The starting design was a helical minibinder of 73 residues, set against an Asteraceae pollen allergen of the Ole e 1 family. All structures and binding outcomes described here came from a predictive model rather than from experiments.

Target: MANYAAFMTLSLFTIILMSIADPVASRGNNAGSAGSSSSGEAFVVQGKVYCDPCRIQFPTKISYPIPNAKVVLVCRAREQSGESYNVEGTSDASGMYSITATGDHEEEICDVHVTESPDSKCPEVMDDERSARVSLTDKNGVRGNIRPANPIGFMVKEVDPRCKEILAEIGIIGL

Starting design: MKKKKFNDFPLMLLVIAKKLRKEHGILYERLEEIIEEVKKSENFEETLEEKVESDPEMREKKKKMEETIRKIL

Predicted structure:
Amino acid sequence: MANYAAFMTLSLFTIILMSIADPVASRGNNAGSAGSSSSGEAFVVQGKVYCDPCRIQFPTKISYPIPNAKVVLVCRAREQSGESYNVEGTSDASGMYSITATGDHEEEICDVHVTESPDSKCPEVMDDERSARVSLTDKNGVRGNIRPANPIGFMVKEVDPRCKEILAEIGIIGL
Amino acid sequence: MKKKKFNDFPLMLLVIAKKLRKEHGILYERLEEIIEEVKKSENFEETLEEKVESDPEMREKKKKMEETIRKIL
Repeated sequence: MANYAAFMTLSLFTIILMSIADPVASRGNNAGSAGSSSSGEAFVVQGKVYCDPCRIQFPTKISYPIPNAKVVLVCRAREQSGESYNVEGTSDASGMYSITATGDHEEEICDVHVTESPDSKCPEVMDDERSARVSLTDKNGVRGNIRPANPIGFMVKEVDPRCKEILAEIGIIGL
Repeated sequence: MKKKKFNDFPLMLLVIAKKLRKEHGILYERLEEIIEEVKKSENFEETLEEKVESDPEMREKKKKMEETIRKIL
């Protein structure tokens, strides 16, 4: 029996499960997990920095958080004229970062990105997953001031021996 | 046995997901909605294959993933 729906669902759920950062707002009593008391027009960009031991540039169950990674939120006009808006943050012990964006960036292109790994065991920059796009607007159906970003990060130089089994479990390779 | 290395269908799903995630900022929970809509297509697998093969960027990403997977094997 062709079970491609279950197979596809498993692969995407694996990606979702490994990539979802802990929802800081859902665990605390405050809406702003960054500790800000201001409720004005500010948005808080939250995401996770991780290491990919399999060099496939997406999270797996053996991916791990990278603390102390510098993360930069960059917003710029769509015409790319003028100055960009830059705010730096740093990932915490769980690999999470929170960056508060002040001012109106609704019509701008915003990305968070990393540049250098603080983890000598996971030094290599990914092609695509070094940055993530975010929208800093309240007109996109997302409620509240938290704007989650997809995980970004780095990869190891040498593939972890466990990766063959992991890729087989999620169905990418046959055995 | 050594020549059968990977399954195309989940690899194509991964390449598409990475493009949607990277270029549009689509969060993973919204991908579930997209998948449910695509699953209603009678030619779901053929549709995914056509989308990946017709997009030069997706073809290149799939090729690079295949190269990486071969090094894992």

The binder leaned on its first and fourth helices. From the first, N7 and P10 met the target's G171 and I172, L14 rested on target F58, and K18 and R21 formed salt bridges with target E129. From the fourth, K61 paired with target D128, while I72 nestled among target V159, C163, K164 and L167.

The first mutant combined K18R and I35W, and its predicted affinity was about the same. The arginine kept the bridge to target E129 and the hydrogen bond to Q57's backbone, adding links to D128 and the backbone of I56. Position 35, in the second helix, had no steady contact as either residue. The starting sequence remained the working design.

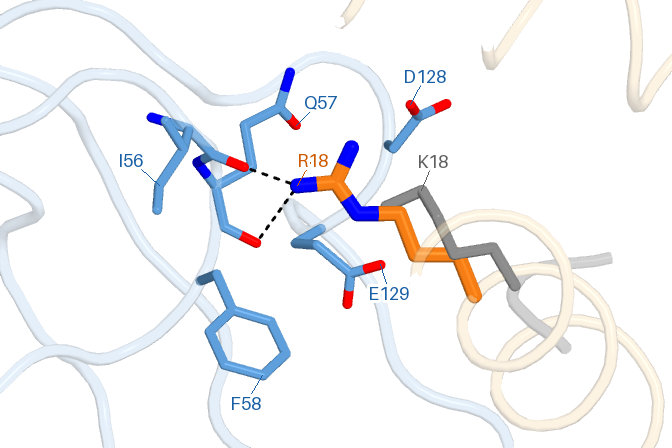
K18R beside target I56, Q57, F58, D128 and E129, with the old side chain gray, the new one orange and target residues blue. The close-ups each come from a single predicted structure, whose polar contacts are dashed; only those that persist from model to model count as bonds in the text.

R21F with K61A was predicted to be harmless and was not kept. The phenylalanine gave up the salt bridge to target E129 and only grazed N150, while the alanine lost the bridge to D128. The binder shifted and made new contacts through K5 and K18, which may have compensated.

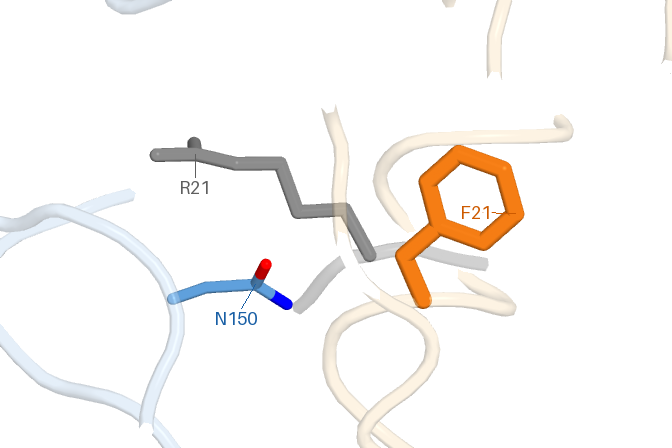
R21F near target N150, with the old binder overlaid on the new pose.

E45R and I72V left the binder about as likely to bind, by the model, and the working design stood. Position 45, in the third helix, stayed clear of the target. The smaller valine lost target L167 but still reached V159, C163 and K164, apparently enough for this patch.

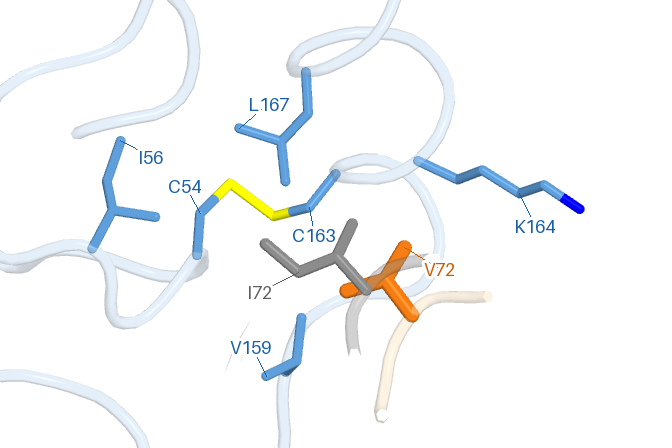
I72V among target V159, C163, K164 and L167.

Predicted affinity also held level with K4G and P10V, which were set aside. Position 4 had no steady contact before or after. Valine kept the proline's contact with target I172 but not G171, suggesting that proline itself was dispensable.

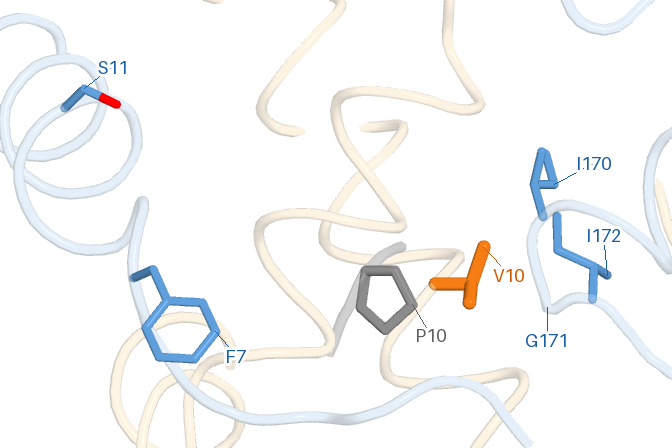
P10V near target I170, G171 and I172.

With E50K and K61Y, predicted affinity was far higher, and this mutant became the working design. Position 50, in the third helix, did not engage the target, and the tyrosine traded a salt bridge for a glancing touch on target D128. In the shifted pose, binder K18 took over that bridge and L14 reached target I172. Removing K61 had brought no gain in the alanine mutant, so its loss alone seems an insufficient explanation, and neither substitution can be credited separately.

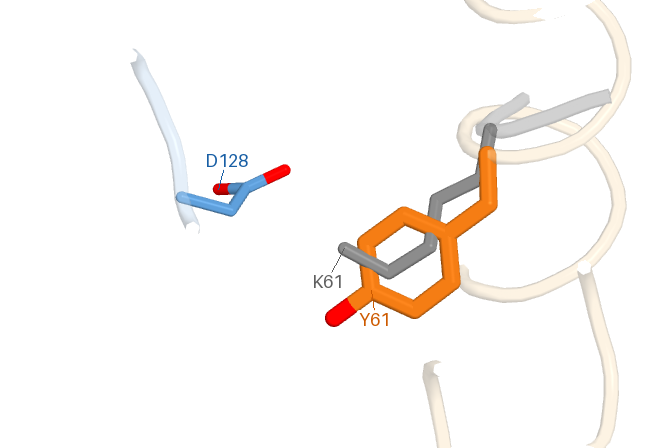
K61Y near target D128, with the old binder overlaid on the new pose.

N43D with T68L was predicted to be very harmful and was discarded. N43, in a loop, had made no steady contact, whereas T68 had rested against target I56. The model could not place this mutant with confidence, so there were no new contacts to explain the drop.

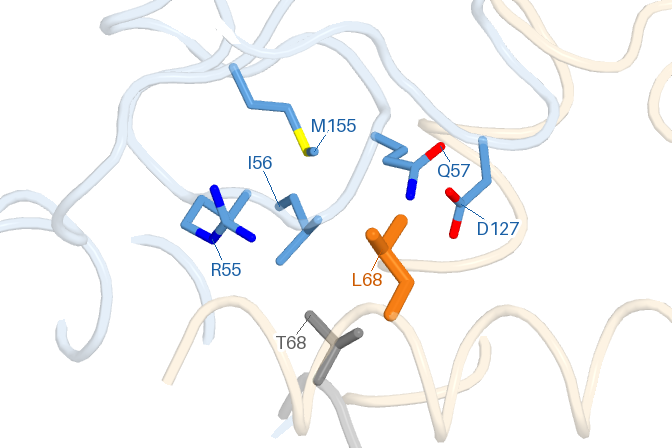
T68L near target R55, I56 and Q57, with the mutant overlaid on the earlier design's pose.

The mutant carrying K22N and K39T was less likely to bind, by the model, and was dropped. K22, in the first helix, had hydrogen-bonded to target S131 and the backbone of D128. Asparagine kept only the bond to D128, perhaps because it was too short to span both residues. Position 39 had no steady contact either way.

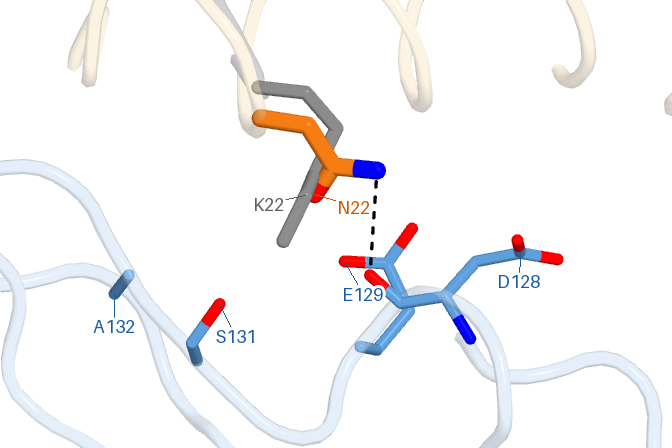
K22N beside target D128, E129 and S131.

R30E and V38M were predicted to be very helpful, and both entered the working design. Neither of these second-helix positions touched the target steadily, before or after. The pose moved and binder K64 gained a salt bridge to target D128, but the contacts did not reveal how the substitutions brought this about.

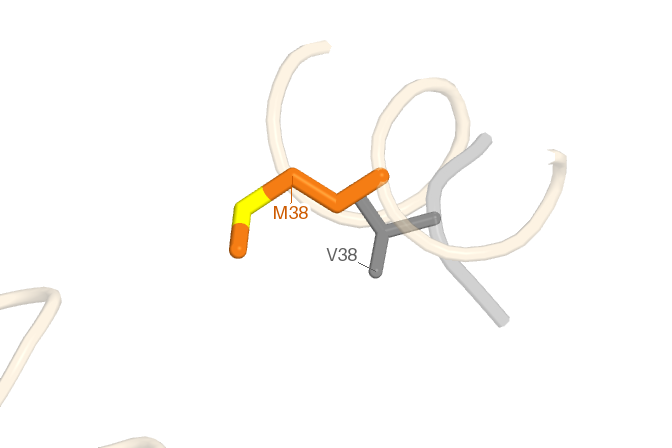
V38M, with the old binder overlaid on the new pose and no target residue close enough to draw.

L14F and R21K gave a much lower predicted affinity and were rejected. The lysine preserved the arginine's contacts with target E129 and N150. The phenylalanine still met target F58 and I172 but lost L12, and binder N7 and Y28 each lost some packing. A rigid ring may have fitted this hydrophobic site less well than leucine, though it was not tested alone.

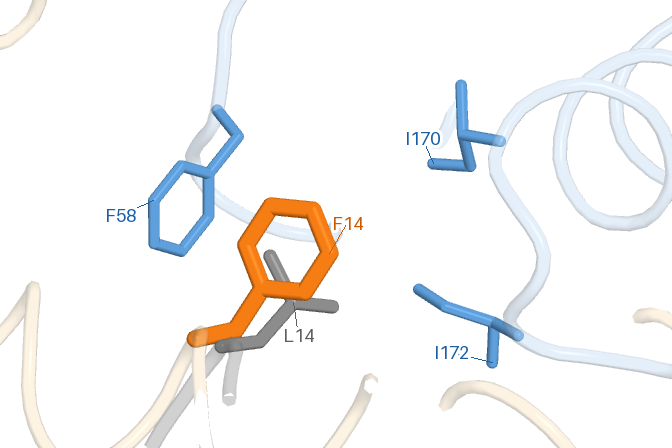
L14F near target F58, I170 and I172, with the old binder overlaid on the new pose.

By the model, N7F with L73I was far less likely to bind, so the working design stayed. N7 had hydrogen-bonded to the backbone of target G171 and I172, whereas phenylalanine merely brushed I172. At the binder's tip, isoleucine kept target I173 and added K164. The lost hydrogen bonds were a plausible cause, although the bridge from binder K64 also disappeared.

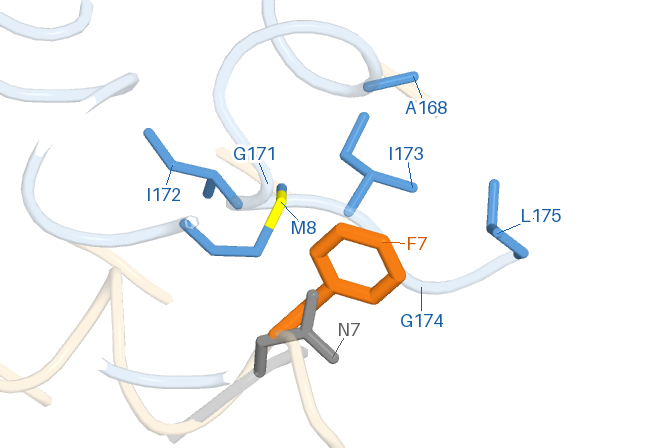
N7F beside target G171, I172, I173 and G174.

N7Y with P10N raised predicted affinity, and the pair was carried forward. The tyrosine also gave up the hydrogen bonds at position 7, but it lay along target residues G171 to G174. Meanwhile the new asparagine at position 10 bonded to G171's backbone, which proline, lacking a donor, could not do. Ring packing and a relocated hydrogen bond may have worked together.

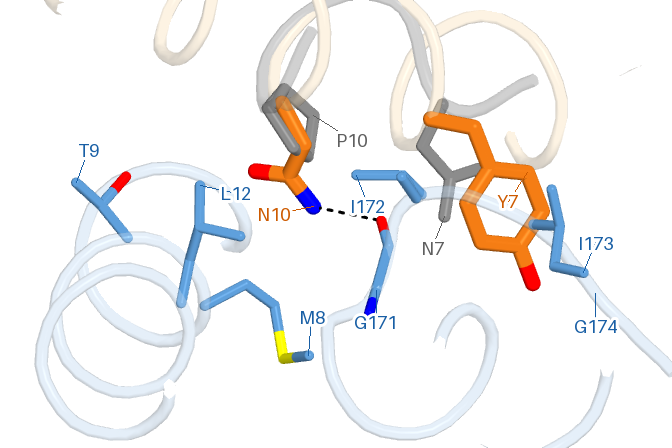
N7Y and P10N alongside target G171, I172, I173 and G174.

A17K and I72L were predicted to be harmful and were left out. The small alanine in the first helix had sat against target F13. Lysine met target F58 instead, and neighboring binder L13 and L14 lost hydrophobic contacts. Leucine kept all of I72's partners and added target I173, so the long, charged lysine seemed the likelier problem.

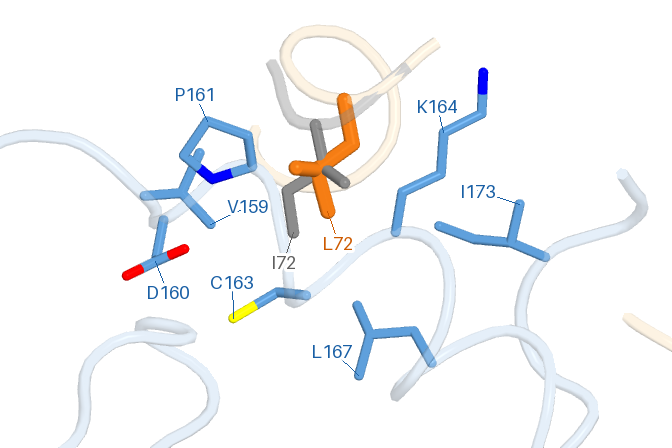
I72L among target V159, C163, K164, L167 and I173, with the old binder overlaid on the new pose.

Pairing A17K with M38I sent predicted affinity far lower, and the working design was unchanged. The lysine again swapped target F13 for F58, and binder L13 and L14 again lost their hold on target F13 and L12, respectively. Isoleucine touched target L10 and F13, where methionine had made no steady contact. The repeated losses pointed toward the lysine without isolating it.

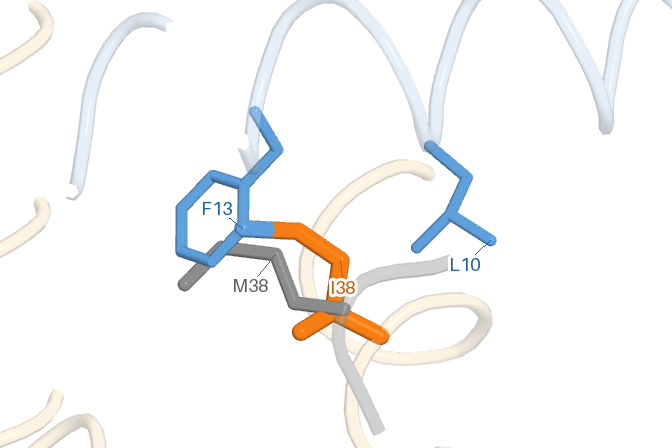
M38I against target L10 and F13, with the old binder overlaid on the new pose.

The model judged E32I with I69W very harmful, and neither was kept. E32, in the second helix, had touched target L10 and hydrogen-bonded to T14, while the nonpolar isoleucine met L17 instead. The bulky tryptophan left target I172 for I56, V159 and L167. Binder K22 also lost target S131, and K64 its bridge to D128, so added hydrophobic packing may have come at the expense of polar anchors.

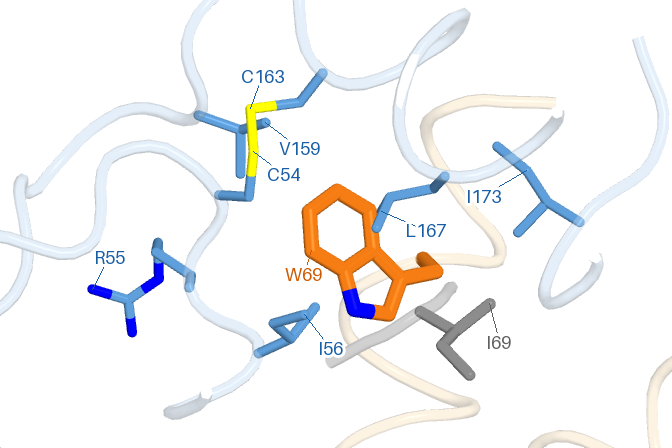
I69W among target I56, V159 and L167.

T68L together with I72L made the binder much less likely to bind, by the model, and was not adopted. L68 moved from the threonine's partner, target I56, to R55 and V159. L72 kept target V159 and gained I173, but lost C163, K164 and L167. Since L72 had held those contacts when paired with A17K, the larger residue at 68 may have displaced it.

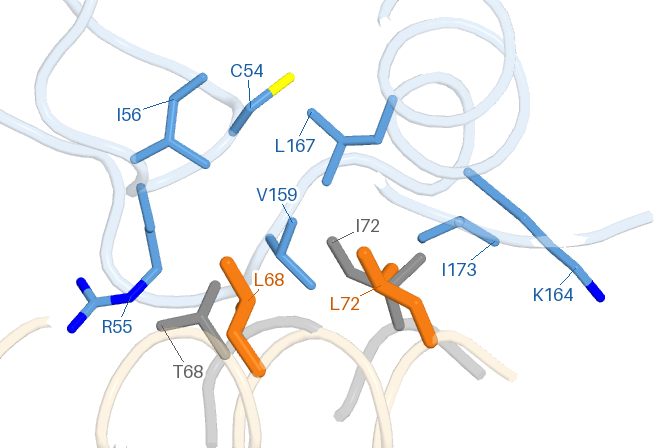
T68L and I72L near target R55, I56, V159 and I173, with the old binder overlaid on the new pose.

The best design overall therefore carried N7Y, P10N, R30E, V38M, E50K and K61Y. Its interface was confidently modelled, and its predicted affinity was far higher than that of the start.

Final design: MKKKKFYDFNLMLLVIAKKLRKEHGILYEELEEIIEEMKKSENFEETLEKKVESDPEMREYKKKMEETIRKIL

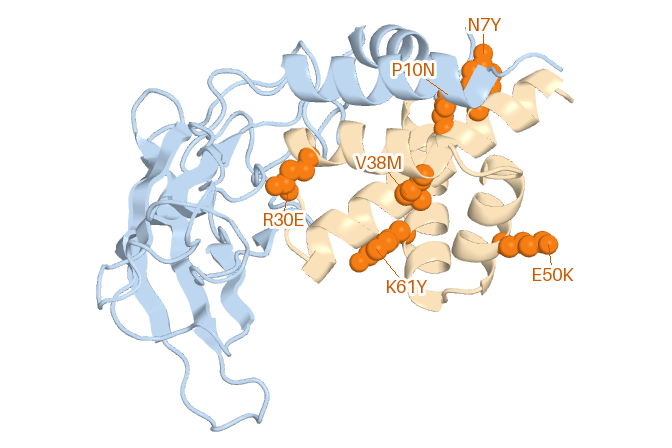
The final complex, with the target pale blue, the binder pale orange and side chains that differ from the start shown as orange spheres.

Against this target, the predictions favored hydrophobic packing edged with polar anchors. The target's G171 to G174 stretch suited tyrosine at binder position 7 together with a hydrogen-bond donor at 10. Its hydrophobic surface around L12, F13 and F58 suited leucines at 13 and 14 and a small alanine at 17, with binder Y28 spreading across target I16, I20 and P59 nearby. Threonine at 68, isoleucine at 69 and a β-branched hydrophobic residue at 72 served the patch formed by target I56, V159, L167 and I172.

The target's acidic D127 to E129 loop was met by positive side chains at binder positions 18, 21 and 64, while a long lysine at 22 reached target S131 and glutamate at 32 bonded to target T14. The predictions argued against lysine at 17, phenylalanine at 7, shortening K22, stripping the polarity from E32, and extra bulk at 14, 68 or 69, although each was tested only in a pair. The largest predicted gains came from positions with little or no contact afterward, so the favored residues there (E30, M38, K50 and Y61) may have mattered through how the binder sat as a whole.